# Substitutions in a two-helix minibinder against a *Microvirga* peptidoglycan binding-like domain

The most distinctive residue of this site is a glutamate near the target's C-terminal end. It carries a negative charge, yet it sits among small and greasy neighbours, so a binder has to offer it both a positive partner and nonpolar cover. The target is a peptidoglycan binding-like domain-containing protein from *Microvirga*; the binder is a 63-residue minibinder.

Target sequence: MGNLQDAQRRVARAQEEVTHLEHLRVRLSEAVDRAQAQLGRRPDPVPQSSSAAALPPNPSITPSQQQIRTAQEALTALGYGRLEADGVMGPGTRAAVEAFERARGLTVTGELTSRTAEALEEAAGISPR

Starting design: PPFMSGRDRRLEAARFQAMMLRIPIALLARALRRMLRDSGAFSGRQRRDYNRLIREVLRRAAQ

Predicted structure:
């Protein structure tokens, strides 16, 4: 009898976590931008994967342009290629994803699946001790 | 085969989006930490404020 309420609570918690993470990402991005400006570096300014135009997420599992840009930056930082973060799953990006999947012992798909994204999150270094 | 209800689709989408958001958070935190380590351009106060933000971000993202 609590199955519907439990499901609604899980959705609400997950959506709240997304909102919280979006705020943290923005705050951290602003801090990085300020620090980079103080150093006089020439980072390619990230056109922020802006949450302002928040599309209602389609429940399909197709990664958004901003998610692809994130993966491209992560793969480059992890050494799986020198990818432009253009948000396009081009052949270079697919090859980098495949190389990462192979290195992690995953099924080699060349796509940003949930399993591959989870592994990328772990490799990017949000890991508890 | 389960038909995904609208609630189930929203849950899956939110969890995937949260997972994808944690990636740039981690990369940005690492980048900020590297800048603090590799450069002497930051005052002690700036270093403390940035490190406090980094710890808060990593703590919350690990939950």

That glutamate is target E121. In the starting design, R22 on binder helix 1 forms a salt bridge with it and with target E17, while binder M19 and I23 lie against it. Helix 1 also runs along the target's N-terminal helical stretch, and helix 2 adds contacts near target H20, R27 and A35.

All structures here, and every gain, loss or absence of change, are calculated estimates, not measurements.

## Step 1: E12D, A29G, L32K

All three positions are on binder helix 1 and touch the target only lightly: E12 at target I61, A29 at target L28, and L32 at target L28, A31, V32 and A35. Together the substitutions are predicted to impair binding severely, and the working design is unchanged. The model gives no reliable placement for the variant, so there are no new contacts to read. Lysine's charge beside nonpolar residues may contribute.

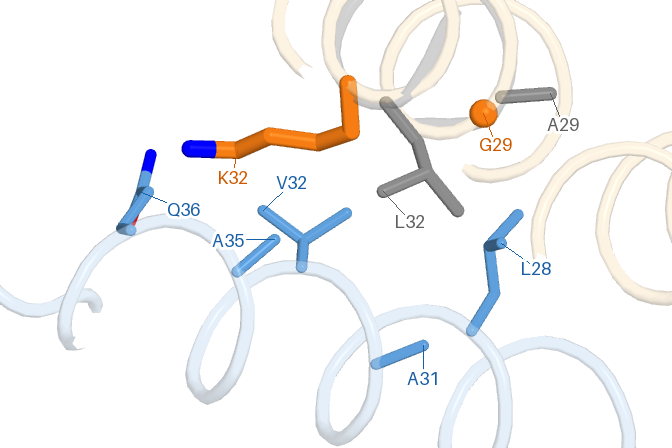
Close-up of L32K and A29G, old side chains gray and new ones orange, laid onto the earlier design's pose, with target L28, A31, V32, A35 and Q36 in blue. Dashes in these pictures mark polar contacts in a single prediction; the description keeps to bonds found in a majority of the models.

## Step 2: A13W, L53Y, R60K

Binder A13, on helix 1, grazes target P59. On helix 2, L53 rests against target L28, and R60 hydrogen-bonds to target H20, touches L24 and sits near the like charge of R27. This variant is a far poorer predicted binder, so the working design stands. Again no dependable pose emerges. Tryptophan is much larger than alanine and may not fit, but the three changes cannot be separated.

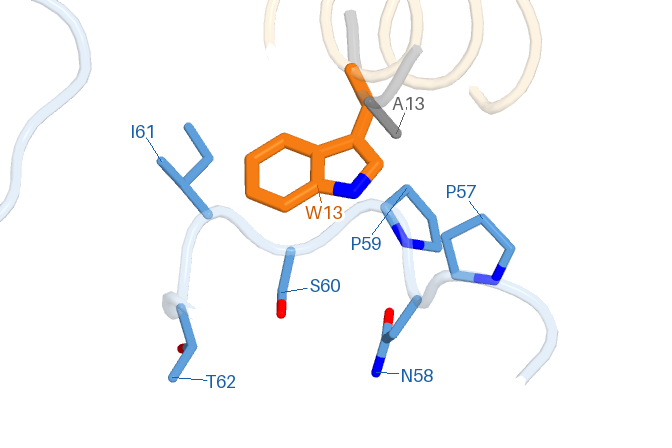
Close-up of A13W, laid onto the earlier design's pose, with target P57, N58, P59, S60, I61 and T62.

## Step 3: F16N, I23T, Y50R

On helix 1, F16 covers target Q67, S114 and A117, and I23 covers T70, L120 and E121. On helix 2, Y50 lies against target A31 and A35. The combination is predicted to be highly damaging and is not kept. N16 and T23 hold no steady contact, R50 only grazes its surroundings, and the binder shifts, with M20 losing target Q67 and L112. The likely reason is that polar side chains replace nonpolar and aromatic cover.

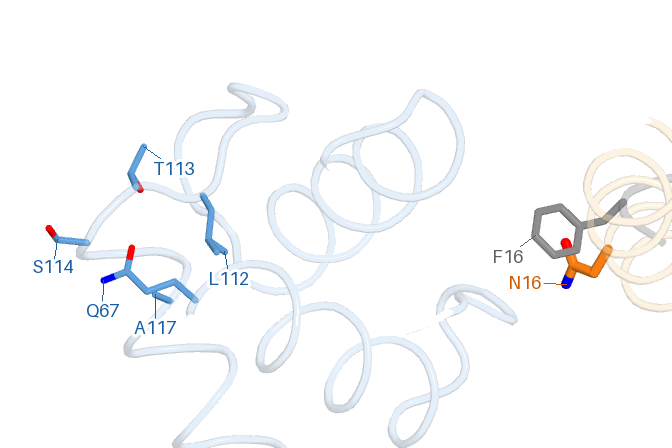
Close-up of F16N, with target Q67, L112, T113, S114 and A117.

## Step 4: F16M, M19K, Q46K

F16 is tested again, now with M19, which touches target A117, E118 and E121, and with helix 2 residue Q46, which hydrogen-bonds to target Q38. The trio is predicted to diminish binding, and the working design remains as before. Neither M16 nor K19 keeps a steady contact, K46 merely brushes Q38, and R22 loses its salt bridge with E121. Lysine's charge near two glutamates evidently does not make up for the lost nonpolar cover in this model.

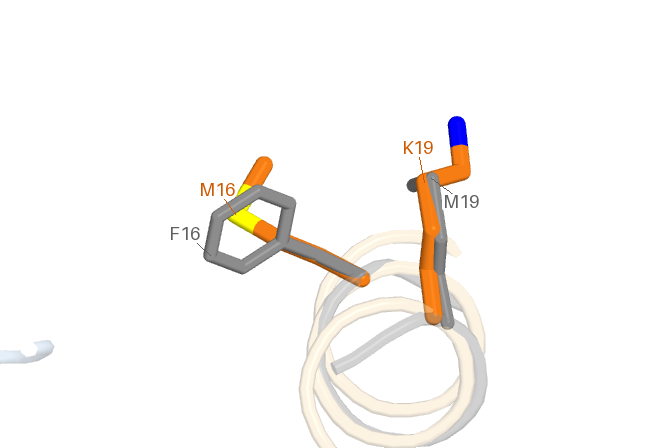
Close-up of F16M and M19K, with the old binder laid onto the new pose and no target residue close enough to be drawn.

## Step 5: I23V, L27A, L32V

All three residues are nonpolar and on helix 1. I23 touches target T70, L120 and E121; L27 touches A74 and A124; L32 has only light contacts. Trimming them is predicted to impair binding by a large margin, and the variant is dropped. V23 and A27 lose steady contact, although V32 settles against target V32. The pose moves and F16 gives up its contacts, perhaps because smaller side chains leave the surface underfilled.

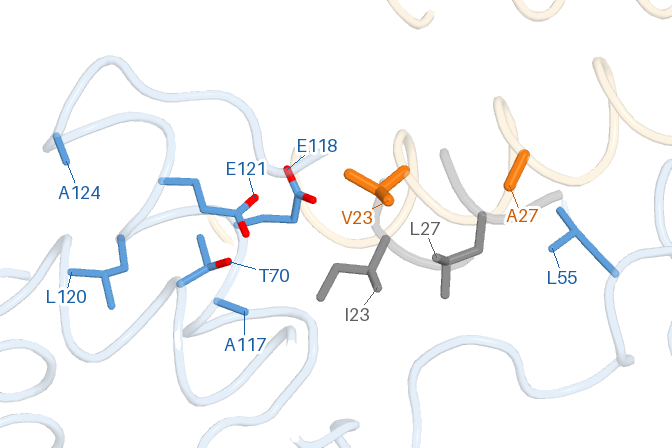
Close-up of I23V and L27A, with target L55, T70, A117, E118, L120, E121 and A124.

## Step 6: A14L

Binder A14, on helix 1, lies against target A14 and Q15. This single substitution is predicted to improve binding, and A14L enters the working design. L14 keeps both contacts and adds target V18, while nearby binder R10 gains a hydrogen bond to target Q15. The larger nonpolar side chain probably covers more of the target's nonpolar surface.

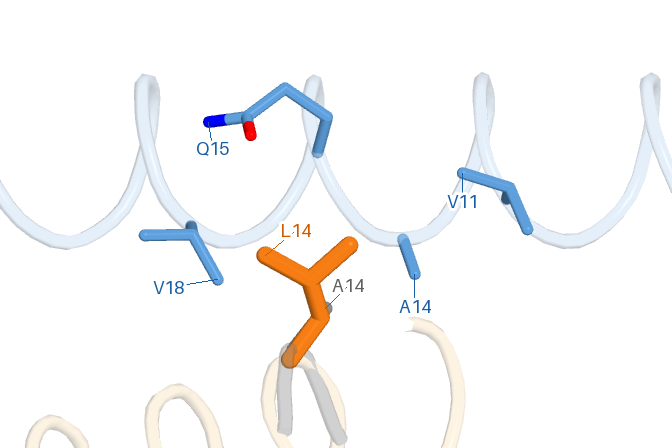
Close-up of A14L, with target V11, A14, Q15 and V18.

## Step 7: A18G, M19H, R33F

On helix 1, A18 grazes target E17, V18 and L21, and M19 covers A117, E118 and E121. R33 touches target I126, and its side chain hydrogen-bonds to the backbone of S127. The set is a poorer predicted binder than the A14L design, which is retained. H19 keeps A117 and E118 and hydrogen-bonds to E121, but F33 finds no steady contact. Losing the polar contact of R33 may outweigh what H19 gains.

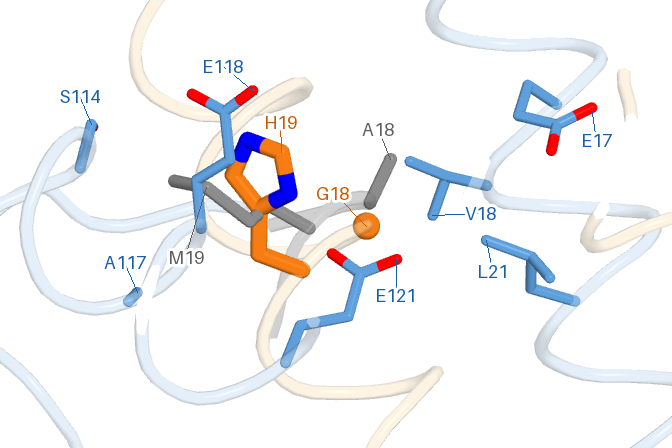
Close-up of M19H and A18G, with target E17, V18, L21, S114, A117, E118 and E121.

## Step 8: R33L, E56D, L58R

R33 changes once more, alongside two helix 2 residues: E56, in a salt bridge with target R27, and L58, resting against I126, S127 and P128. Binding is predicted to be diminished, and the working design does not change. D56 preserves its salt bridge, and R58 touches I126 while its side chain hydrogen-bonds to the backbone of S127. L33 only brushes target R129. An arginine at 58 apparently does not compensate for losing the one at 33, though the changes came together.

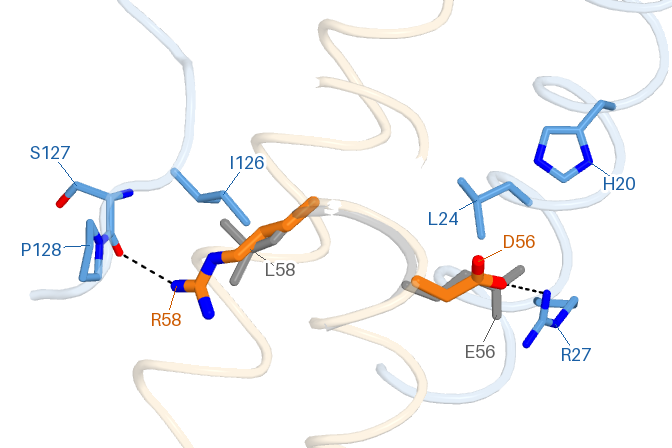
Close-up of L58R and E56D, with target H20, L24, R27, I126, S127 and P128.

## Step 9: M19I, M20F, Y50F

On helix 1, M19 contacts target A117, E118 and E121, and M20 contacts Q67 and T70. Y50, on helix 2, lies against A31 and A35. Together these substitutions are predicted to be advantageous, and all three are carried forward. I19 and F50 keep the earlier contacts; F20 keeps its own and adds A117. Broader aromatic cover from F20 is a plausible contributor, but the trial does not isolate it.

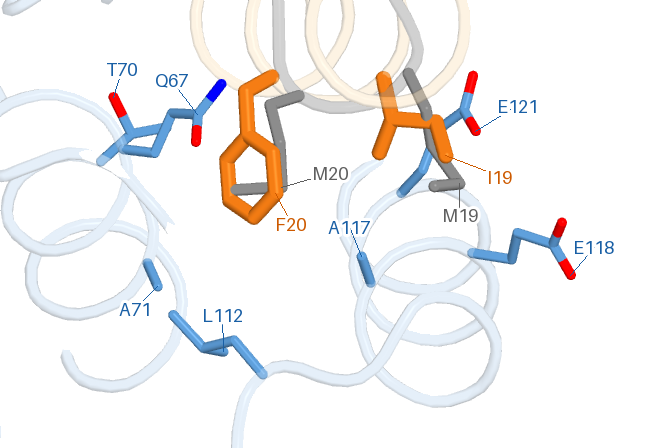
Close-up of M20F and M19I, with target Q67, T70, A71, L112, A117, E118 and E121.

## Step 10: F16V, R22H, F50Y

F16 now touches target P63, Q67, S114 and A117. R22 bridges E17 and E121, and F50 lies against A31 and A35. The variant is predicted to impair binding strongly, so the working design is kept. V16 only grazes I126, H22 retains just L21, and Y50 just A31, as the whole pose shifts. A small side chain at 16 and the loss of arginine's charge at 22 could both matter.

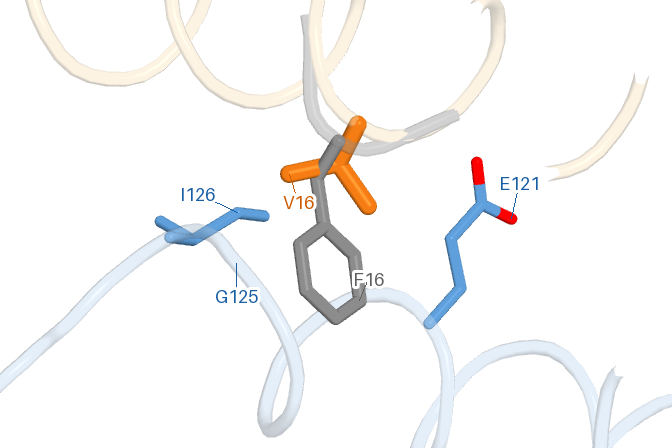
Close-up of F16V, with the old binder laid onto the new pose and target E121, G125 and I126.

## Step 11: F20E, L21W, I23Y

These helix 1 residues are all nonpolar: F20 against target Q67, T70 and A117; L21 against V18, L21 and E22; I23 against T70, L120 and E121. The result is a far poorer predicted binder, which is set aside. W21 keeps its partners, but E20 and Y23 have no steady ones, and F16 loses P63, Q67 and S114. A charged glutamate is a poor substitute for phenylalanine's nonpolar cover, which may help explain the shifted pose.

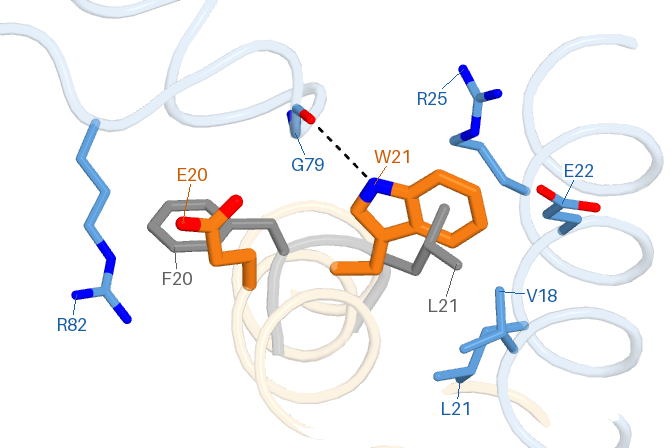
Close-up of L21W and F20E, with the old binder laid onto the new pose and target V18, L21, E22, R25, G79 and R82.

## Step 12: A18N, I25L, R60K

Helix 1 residue A18 makes light contacts; I25 touches target L24 and R25; R60, on helix 2, touches H20 and L24 close to R27. The combination is predicted to be severely damaging, and nothing is carried forward. Yet N18 gains target L21, L25 gains L21 and L28, and K60 gains L21. The one listed loss is L14's contact with V18, so the contacts do not explain the size of the drop.

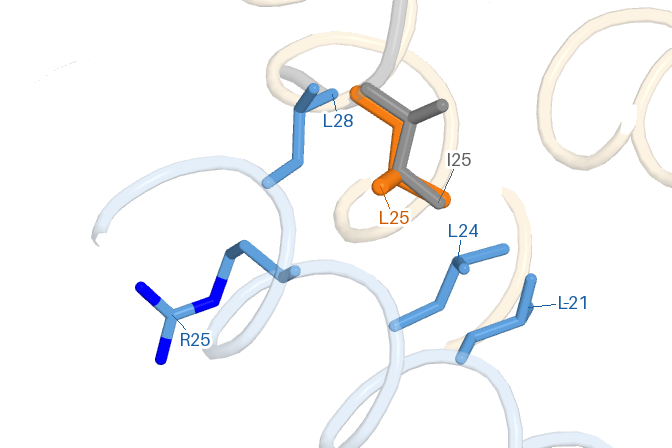
Close-up of I25L, with target L21, L24, R25 and L28.

## Step 13: L53I

Binder L53, on helix 2, lightly touches target R27, A31 and R34. Swapping it for isoleucine is predicted to be tolerated, with binding about the same; the working design retains leucine. I53 rests against A31, and neighbouring F50 gains R34. The two side chains are similar in size and equally nonpolar, consistent with the small effect.

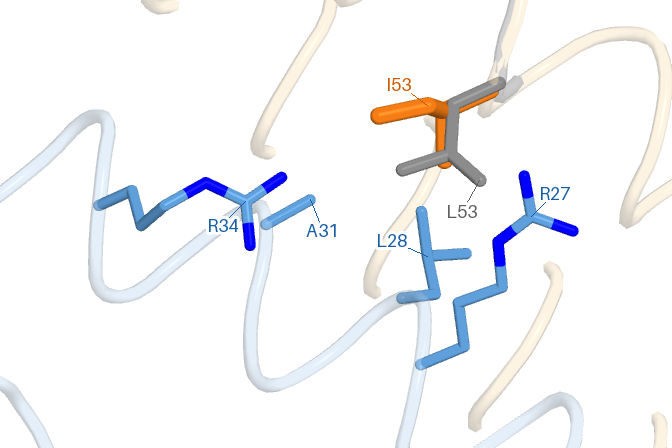
Close-up of L53I, with target R27, L28, A31 and R34.

## Step 14: R10H, I19L, A29L

On helix 1, binder R10 touches target V11, I19 covers A117, E118 and E121, and A29 grazes L28. This trio is predicted to diminish binding greatly and is rejected. H10 and L19 keep the same partners, and L29 gains L28 and I126. Elsewhere, R22 loses its salt bridge with E121 and F16 loses A117. The bulk of L29 may disturb the fit, but that remains unisolated.

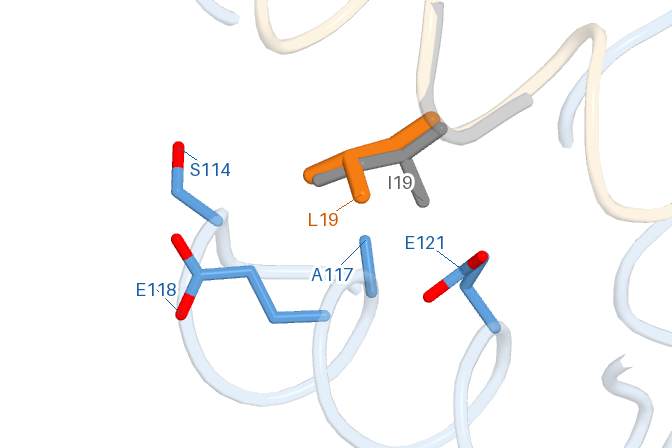
Close-up of I19L, with target S114, A117, E118 and E121.

## Step 15: I19M

I19 is now changed alone, back to the starting methionine, from the same contacts with target A117, E118 and E121. It is a poorer predicted binder, and isoleucine stays. M19 touches the same three residues, while R60 loses L24. The contacts at position 19 do not account for the difference.

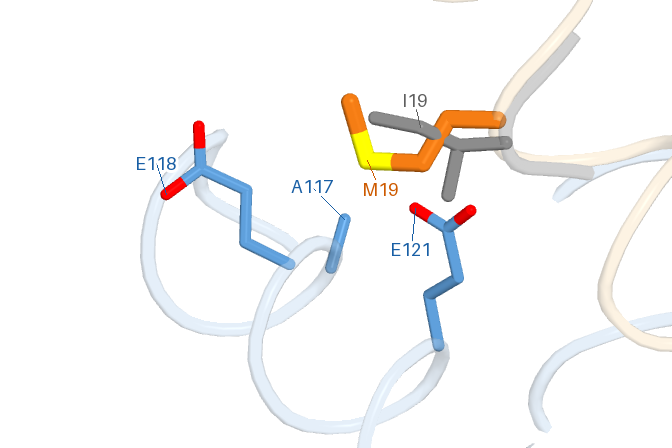
Close-up of I19M, with target A117, E118 and E121.

## Step 16: R7H, A26Y, R60E

On helix 1, R7 touches target L4, and A26 touches A124 and G125. On helix 2, R60 touches H20 and L24 with the like charge of R27 nearby. The three substitutions are predicted to boost binding, and all join the working design. H7 moves to A7, Q8 and V11; Y26 keeps its partners; E60 hydrogen-bonds to H20 and still touches L24. Replacing a positive charge near R27 with a negative one is a reasonable, though unisolated, explanation.

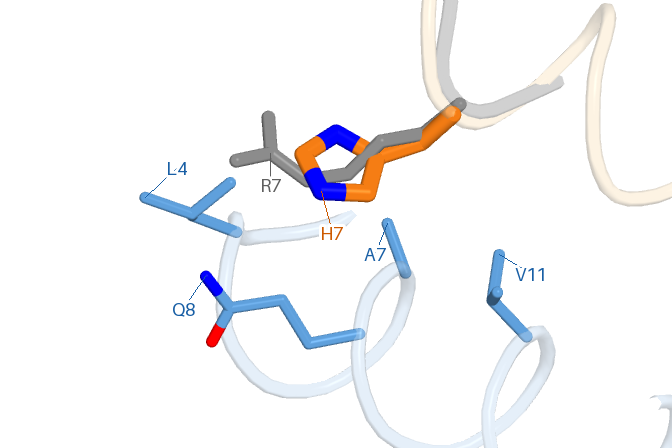
Close-up of R7H, with target L4, A7, Q8 and V11.

## Step 17: H7F, L11V, F42Y

H7 touches target A7, Q8 and V11; L11, also on helix 1, touches R10 and V11; F42, in the loop, touches A35, Q38 and L39. The set is predicted to be neutral overall, and the working design is left as it was. F7 adds L4, V11 keeps its partners, and the side chain of Y42 adds a hydrogen bond to the backbone of A35. Elsewhere L32 and V57 lose contacts, which may offset these gains.

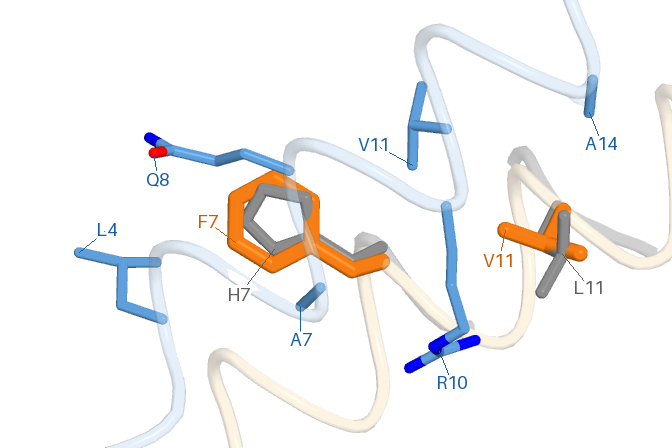
Close-up of H7F and L11V, with target L4, A7, Q8, R10, V11 and A14.

## Final design

The best design overall is the one reached at step 16. It carries R7H, A14L, M19I, M20F, A26Y, Y50F and R60E, and is predicted to bind far better than the start.

Final design: PPFMSGHDRRLEALRFQAIFLRIPIYLLARALRRMLRDSGAFSGRQRRDFNRLIREVLREAAQ

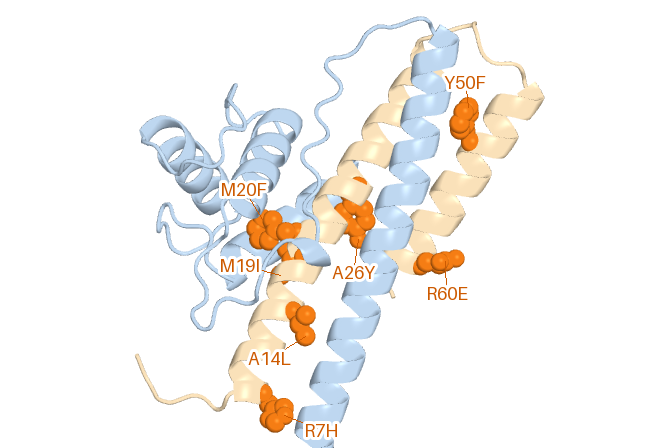
The whole final complex, target pale blue and binder pale orange, with the side chains that differ from the start as orange spheres.

## What this target wants from a binder

The predictions favor a largely nonpolar helix 1. Positions 16 and 20 suit phenylalanine, set against target Q67 and A117; asparagine, methionine and valine at 16, and glutamate at 20, all appeared in weaker variants, always in company. Position 23 seems to want isoleucine, since threonine, valine and tyrosine fared badly in combinations. Two preferences rest on single substitutions: leucine over alanine at 14, and isoleucine over methionine at 19.

Charge matters at a few points. R22 pairs with target E17 and E121, and E56 with R27. At 60, glutamate came with a gain, while lysine appeared in two much weaker variants. Keeping arginine at 33 also looks prudent.

What to avoid is polar or undersized replacements in the nonpolar stretch, and changes at A29, where both glycine and leucine accompanied large losses. There is more freedom at 53, where isoleucine serves as well as leucine, and apparently at 7, 11 and 42, whose conservative changes were neutral as a set.